Side-chain replacements in a minibinder against ribosomal protein uL11m

The starting design is a 71-residue helical minibinder that lays mainly its first and fourth helices against large ribosomal subunit protein uL11m from green plants. All structures and binding changes described here are computational predictions, not experimental observations.

Target sequence: MSGRTILATIRVVIPAGAAKPAPPVGPALGQHGLNIMSFCKEFNAKTAGFLPEVPVPVMITAFKDKSFEWKMRTPPTSYFVKKAAGVSSGGGRPGHGMTAAISLKHVYHIAKLKQQDEGSHHIPLISMCKSVIGAAKSMGIEVIR

Starting design: DLEEAYSIFYNIFNPEIQKIALEVYRKSSSASEFLRNLLKELERKGHGGGHLFDFIKRFYEAEVKEDLENQ

The two are predicted to dock like this:
Amino acid sequence: MSGRTILATIRVVIPAGAAKPAPPVGPALGQHGLNIMSFCKEFNAKTAGFLPEVPVPVMITAFKDKSFEWKMRTPPTSYFVKKAAGVSSGGGRPGHGMTAAISLKHVYHIAKLKQQDEGSHHIPLISMCKSVIGAAKSMGIEVIR
Amino acid sequence: DLEEAYSIFYNIFNPEIQKIALEVYRKSSSASEFLRNLLKELERKGHGGGHLFDFIKRFYEAEVKEDLENQ
């Protein structure tokens, strides 16, 4: 890594196990001359244990020598909130389909997981919880005790 | 809490790993026990070393740290 110059940073969200040399991955990597198939194979292997519908945020760092590194983050908060609400089942707002409530216990555990993302270790858990609550409210999901 | 820890990871697992998680969950009495045994079982069945395994391990280490700080 020493002496490598960063050429570009590429941010994409890819469904687990479904990286292909097609948009959005193919053009993004091909634009910088990176090995698209190599990335797709590595990503799909590392996400093989995930449910295929899981959206995975990825940051790819391209270097001038045509090498690259990449990192994944935990799935979006909205994914976890939606799934937790679906498991809890219950009343939603009239006319809004199957929207349920989630418990503060679920909020707490989602926040703890998101806190493990790189760069989030120092964010207080209560701040992470407020962010999860905000996401739930924006989705029309009630937070209960 | 055991149920919430199970639920979070269940919702990101593929069906094969979901089955393993259910079996471990049934035999567990705490979140820490569930996560520890899940890590062992995943490794035994050849699912160790991936990003999913690393997510579970980091969460488990955070659970253990919190347990120690609360006691």

In the binder's first helix, Ile8, Phe9 and Ile12 cover a largely hydrophobic target surface that includes Val54, Phe80, Ile110 and Leu113. Binder Asn14 follows in a loop, hydrogen bonding to the target backbone. The fourth helix runs from target Phe50 to Lys112. Each round modifies the reference, meaning the best design so far, and is compared with it.

Round 1 combines p.Ile8Asn, p.Phe59Trp and p.Glu63Asp. Binder Ile8 rests against target Phe80, His109 and Ile110; in the fourth helix, Phe59 meets target Lys112 and Leu113, and Glu63 forms a salt bridge with that lysine. Introducing all three gives a predicted decline in binding. The variant cannot be placed reliably on the target. A polar amide in a hydrophobic site is a plausible cause, although the replacements are not separated.

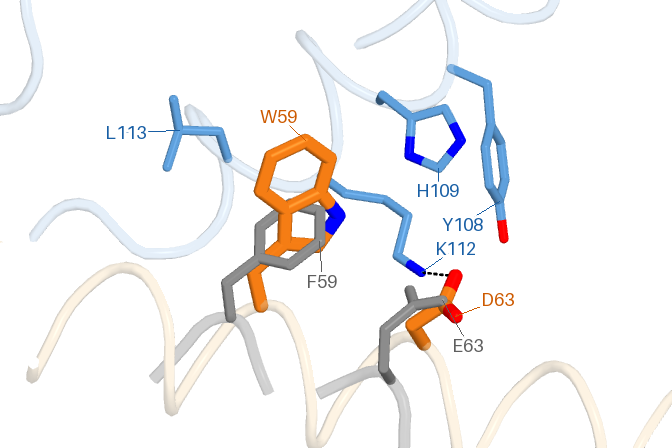
Binder p.Phe59Trp and p.Glu63Asp, with old side chains in gray, new ones in orange, and target Tyr108, His109, Lys112 and Leu113 in blue. In every panel, a dashed line is a polar contact in that particular model; the text counts only contacts that most of the models share.

Round 2 applies p.Glu63Val to the glutamate paired with target Lys112. As a result, predicted affinity is neither appreciably gained nor lost. Valine makes no persistent target contact, suggesting that the salt bridge contributes little, as is common for exposed ion pairs. The starting design remains the reference.

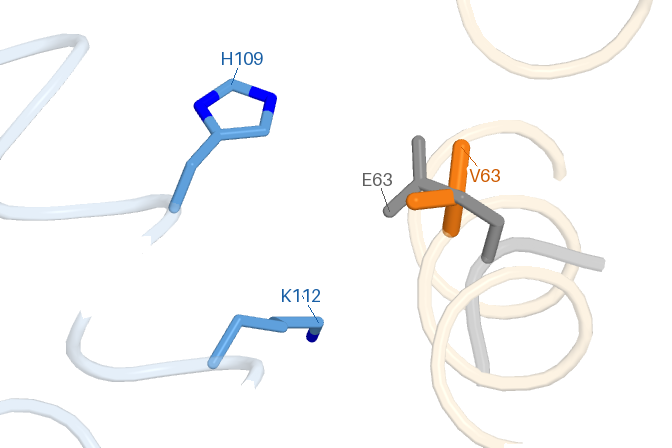
Binder p.Glu63Val beside target His109 and Lys112.

Round 3 again replaces the partner of target Lys112 through p.Glu63Val and adds p.Arg58Lys, where the fourth-helix arginine grazes target Gln116. This variant's modelled binding is on par with that of the reference, and it is not retained. Binder Lys58 settles against Gln116 while Val63 only brushes Lys112. Exchanging one long, positive side chain for another appears to matter little.

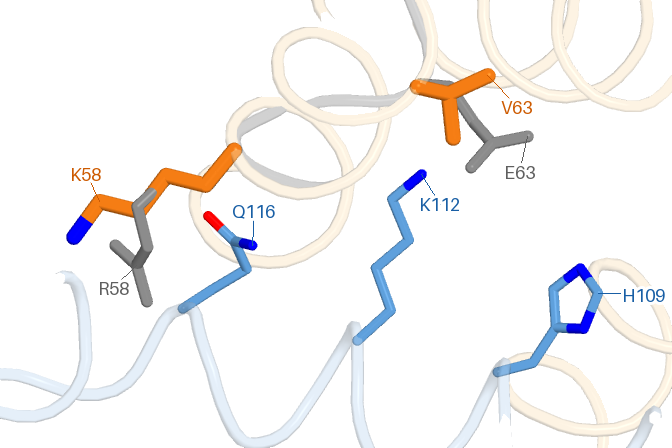
Binder p.Glu63Val and p.Arg58Lys with target His109, Lys112 and Gln116.

Round 4 comprises p.Asn11Trp, p.Asn14Trp and p.Glu66Trp. Binder Asn11 contacts target Lys83 and hydrogen bonds through its backbone to Tyr79. Binder Asn14 bonds to the target backbone at Ala48 and Gly49, while Glu66 bonds to target Tyr108 and pairs with Lys112. If these replacements are made, binding is expected to be poorer. No dependable binding geometry emerges; bulky indole rings probably fit badly at one or more of these polar sites.

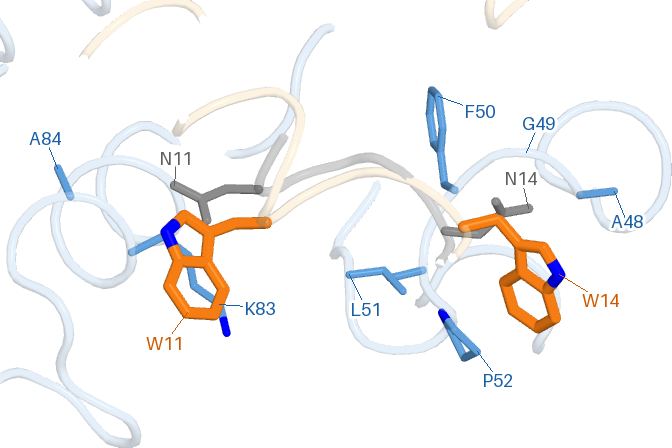
Binder p.Asn11Trp and p.Asn14Trp near target Ala48 to Pro52, Lys83 and Ala84.

Round 5 pairs p.Ile8Leu, facing target Phe80, His109 and Ile110, with p.Asn14Ser, facing target Ala48 and Gly49. The predicted effect on binding: probably a wash, so neither is kept. Leucine preserves the isoleucine's contacts and reaches target Leu113, while serine trades the Ala48 hydrogen bond for another to Gly49. Both seem to conserve the chemistry of their sites, one aliphatic and the other small and polar.

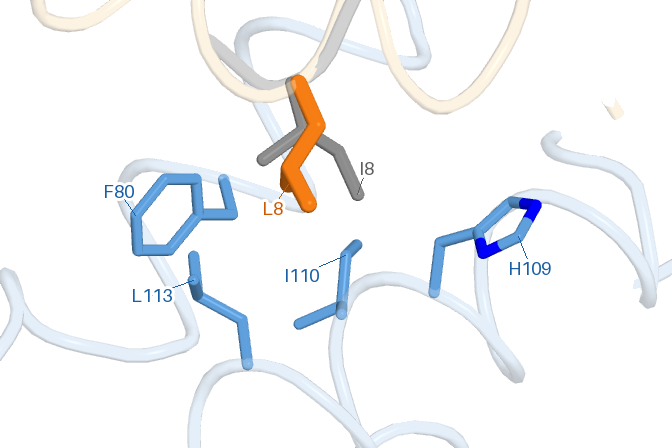
Binder p.Ile8Leu among target Phe80, His109, Ile110 and Leu113.

Round 6 makes p.Phe13Met in the binder loop and p.Gln18Arg in the second helix. Both original residues lightly touch target Leu51, and the phenylalanine also skims Gly49 and Phe50. Against the reference, the pair is predicted to give a far better binder, and both are carried forward. Methionine remains peripheral, but arginine now lies against Leu51. Binder Ile12 gains contact with target Phe50, and the backbones of binder Gly49 and His51 hydrogen bond to target Lys46. The binder may therefore seat more closely, though neither replacement can be credited alone.

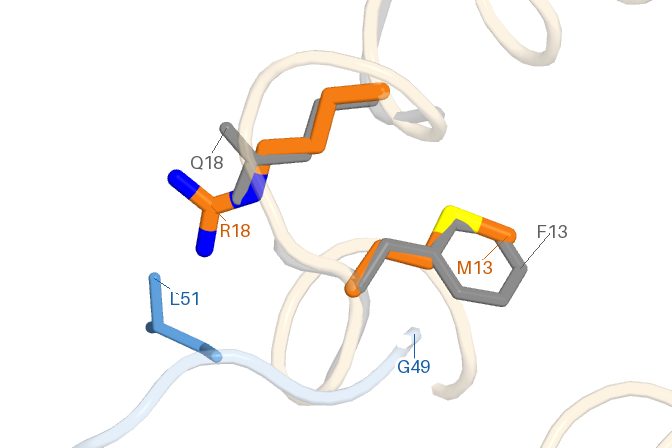
Binder p.Phe13Met and p.Gln18Arg near target Gly49 and Leu51.

Round 7 tests p.Phe55Tyr in the fourth helix, where phenylalanine contacts target Phe50, Met72, Arg73 and Thr74. Introducing the hydroxyl gives essentially no shift in computed binding, and the reference stands. Tyrosine hydrogen bonds to the backbone of Arg73 and Thr74, but binder Gly49 loses its bond to target Lys46, and binder His51 its contact with target Trp70. These gains and losses may cancel.

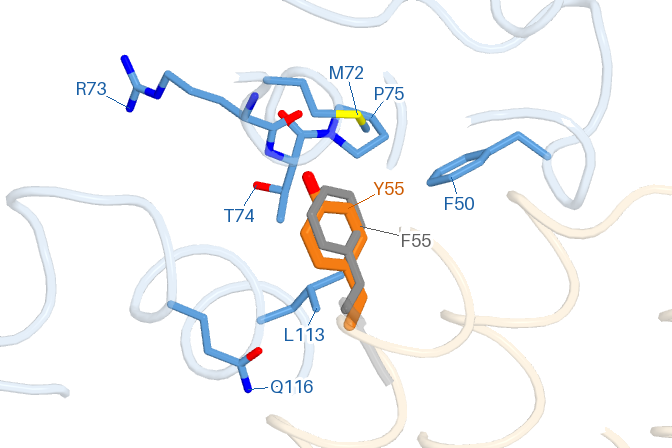
Binder p.Phe55Tyr with target Phe50, Met72, Arg73 and Thr74.

Round 8 joins p.Asp1Gln, p.Asn14Leu and p.Glu63Lys. The binder's N-terminal Asp1 pairs with target Lys105 and contacts His109, including through a backbone hydrogen bond. Binder Asn14 holds the target loop, and Glu63 pairs with target Lys112. As a result of these replacements, much predicted affinity is lost, and the binder's placement becomes uncertain. Removing a polar side chain at the loop and presenting lysine to lysine could both contribute.

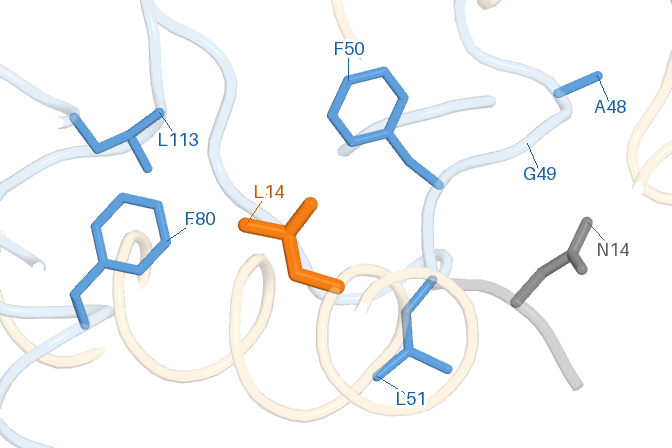
Binder p.Asn14Leu, overlaid on the reference pose, beside target Ala48 to Leu51.

Round 9 makes only p.Asp1Tyr, replacing the aspartate that engages target Lys105 and His109. This variant's predicted binding is weaker than that of the reference. Tyrosine touches both residues but forms neither the salt bridge nor the backbone hydrogen bond, suggesting that an aromatic ring is a poor substitute for a small acid at this terminus.

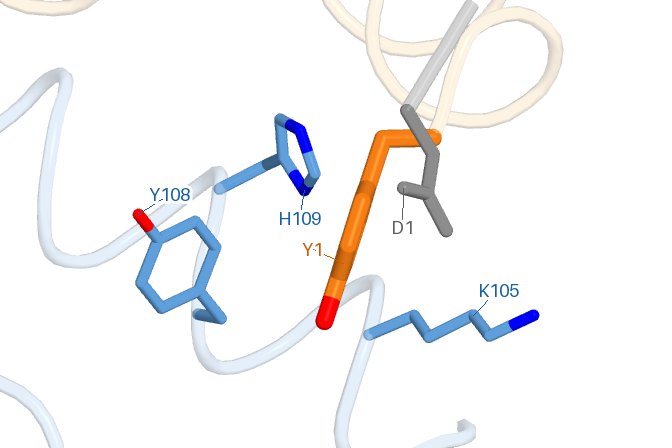
Binder p.Asp1Tyr with target Lys105, Tyr108 and His109.

Round 10 examines p.Asn14Thr, at the asparagine bonded to target Ala48 and Gly49. If it is made, binding is expected to be poorer. Threonine keeps the Gly49 backbone bond and touches target Phe50, but the Ala48 bond disappears and binder Arg18 leaves target Leu51. Since the serine variant lost the Ala48 bond without evident cost, the likelier problem is that threonine's branched side chain disturbs the loop.

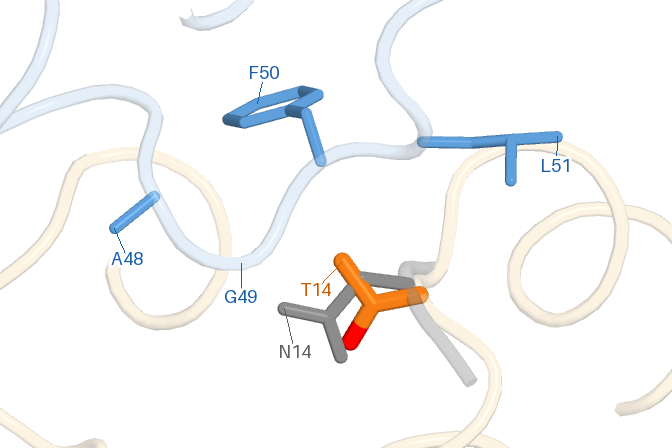
Binder p.Asn14Thr against target Ala48, Gly49, Phe50 and Leu51.

Round 11 places p.Ala5Val in the first helix, where alanine scarcely reaches target His109. The computed effect on binding: probable improvement, and the variant becomes the reference. Valine sits against the histidine, its extra methyl groups presumably filling space that alanine leaves open.

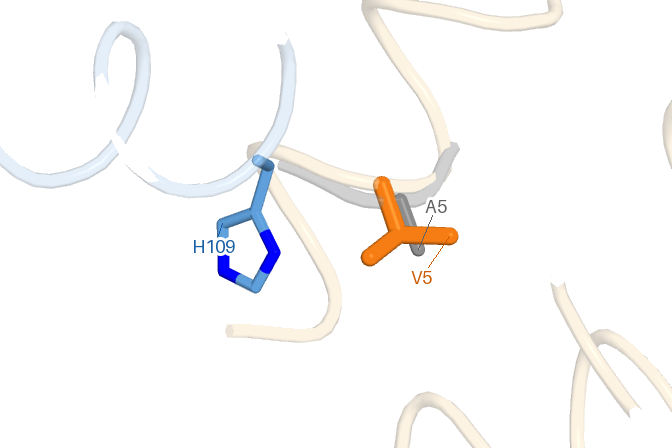
Binder p.Ala5Val beside target His109.

Round 12 returns to p.Glu63Val, with the glutamate still paired to target Lys112. Against the present reference, it is predicted to make a better binder and is kept. Valine only grazes the lysine, so the contacts do not explain the gain. The same replacement is neutral in round 2, suggesting that its effect depends on the surrounding sequence.

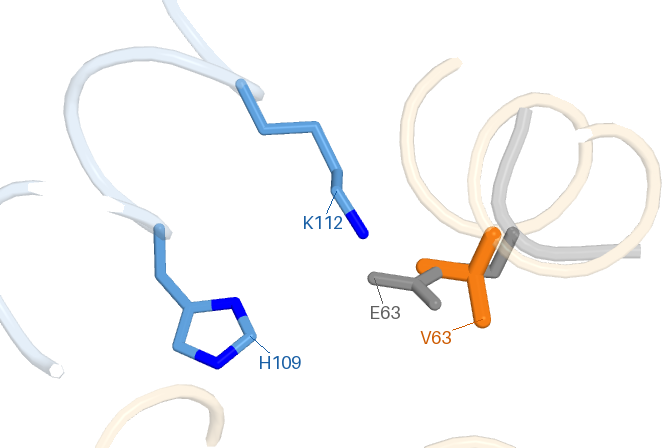
Binder p.Glu63Val with target His109 and Lys112.

Round 13 couples p.Pro15Tyr with p.Phe59Leu. Binder Pro15, in the second helix, just reaches target Leu51, and Phe59 covers target Lys112 and Leu113. Introducing the pair brings a decline in modelled binding. Yet tyrosine rests on Leu51, leucine keeps both neighbours, and binder Asp1 and Arg58 engage target Lys105 and Gln116, respectively. The contacts offer no clear explanation; loss of proline's rigidity or phenylalanine's broad surface may matter.

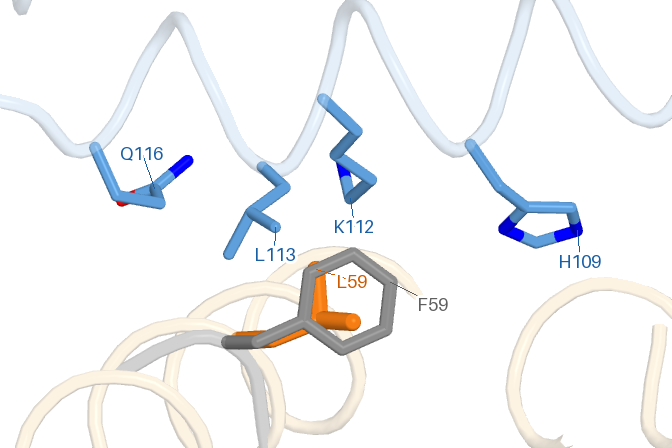
Binder p.Phe59Leu near target His109, Lys112, Leu113 and Gln116.

Round 14 makes p.Leu52Ser and p.Phe59Val along the fourth helix. The leucine lies on target Gly49 and Phe50, and the phenylalanine on target Lys112 and Leu113. As a result of the pair, predicted affinity falls sharply. No trustworthy complex is obtained, plausibly because two hydrophobic supports of one helix shrink at once.

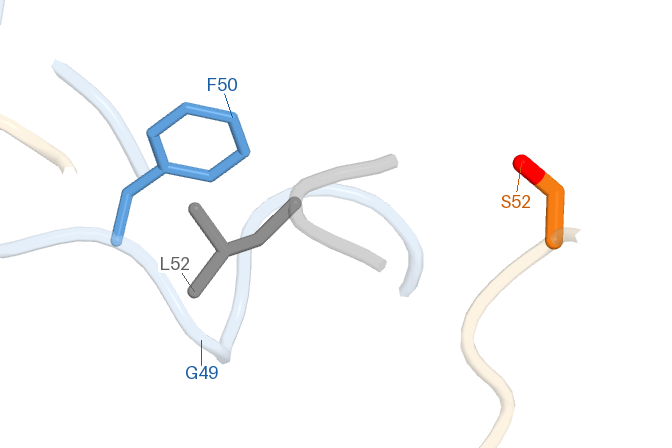
Binder p.Leu52Ser, overlaid on the reference pose, with target Gly49 and Phe50.

Round 15 combines p.Ser7Tyr, p.Ile8Tyr and p.Ile17Asn. Binder Ser7 skims target His106, Ile8 sits among target Phe80, His109 and Ile110, and Ile17 meets target Gly49. This variant's computed binding is far weaker than that of the reference. Binder Tyr7 and Asn17 hydrogen bond to the target backbone at Lys83 and Gly49, respectively, but Tyr8 abandons the isoleucine's partners for target Leu113. Binder Glu4, Val5 and Phe55 also lose contacts. Tyrosine may be too large for position 8, disrupting packing that the new hydrogen bonds cannot replace.

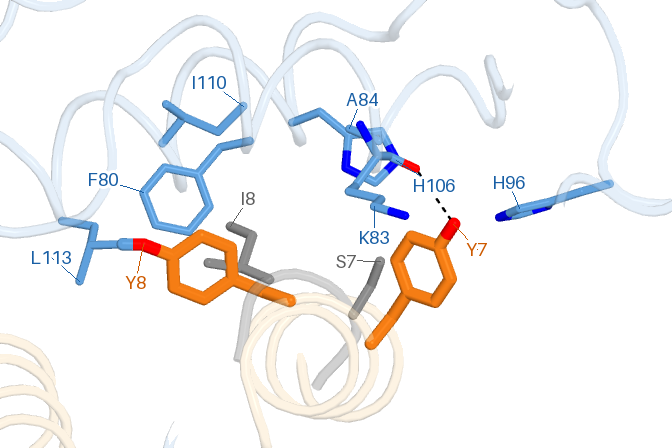
Binder p.Ile8Tyr and p.Ser7Tyr with target Phe80, Lys83, His106, Ile110 and Leu113.

Round 16 brings together p.Glu4Ile, p.Asn14Asp and p.Phe55Ala. Binder Glu4, in the first helix, lies against target Lys105 and His106; Asn14 bonds to target Ala48 and Gly49; and Phe55 contacts target Phe50 and Met72 to Thr74. If all three are made, binding is expected to be better, and they are retained. Isoleucine adds contact with target His109, aspartate keeps the Gly49 bond but loses Ala48, and alanine hardly reaches Thr74. Binder His51 now lies against target Arg73 and bonds to its backbone, while binder Arg58 meets target Gln116. Added first-helix packing and more room for His51 may outweigh the lost ring, although individual contributions are unresolved.

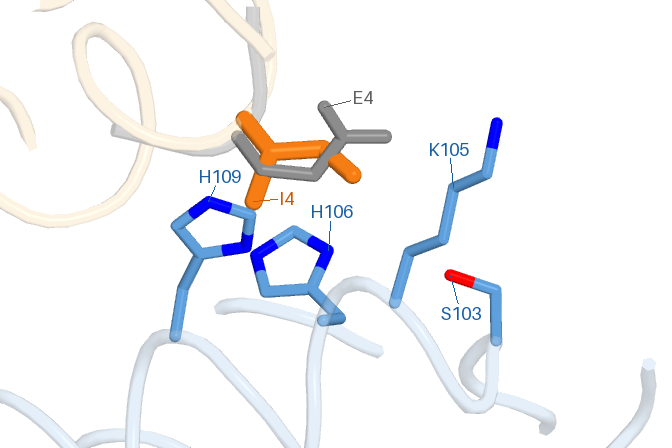
Binder p.Glu4Ile near target Ser103, Lys105, His106 and His109.

This variant is the best overall. It carries p.Glu4Ile, p.Ala5Val, p.Phe13Met, p.Asn14Asp, p.Gln18Arg, p.Phe55Ala and p.Glu63Val, has a confidently modelled interface, and is predicted to bind far better than the starting design.

Final design: DLEIVYSIFYNIMDPEIRKIALEVYRKSSSASEFLRNLLKELERKGHGGGHLFDAIKRFYEAVVKEDLENQ

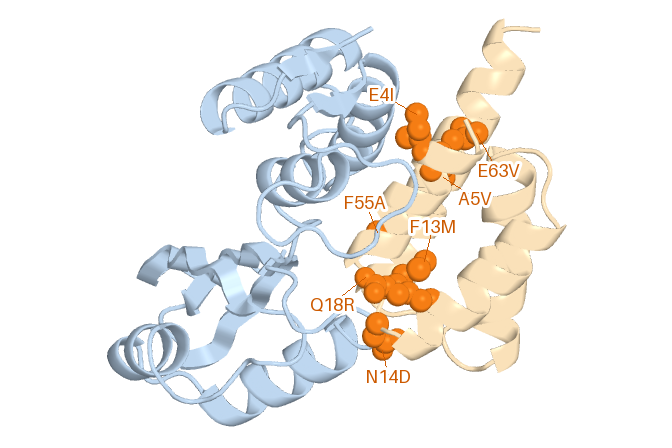
The final complex, with the target pale blue, the binder pale orange, and side chains that differ from the start as orange spheres.

For this target, the predictions favor a hydrophobic face on the binder's first helix, formed by Ile4, Val5, isoleucine or leucine at position 8, Phe9 and Ile12. At the target loop, they favor a small, polar residue without beta branching at binder position 14, together with the Met13 and Arg18 pair. In the binder's fourth helix, Leu52 and Phe59 provide hydrophobic support, His51 bonds to the target backbone, and Glu66 engages target Tyr108 and Lys112. Neither the ring at binder position 55 nor the acid at 63 appears necessary. The predictions disfavor tyrosine at position 1 and threonine at 14. Less certainly, because the evidence comes from combined replacements, they also disfavor asparagine or tyrosine at 8, bulky hydrophobic residues at 14, and smaller side chains at 52 and 59.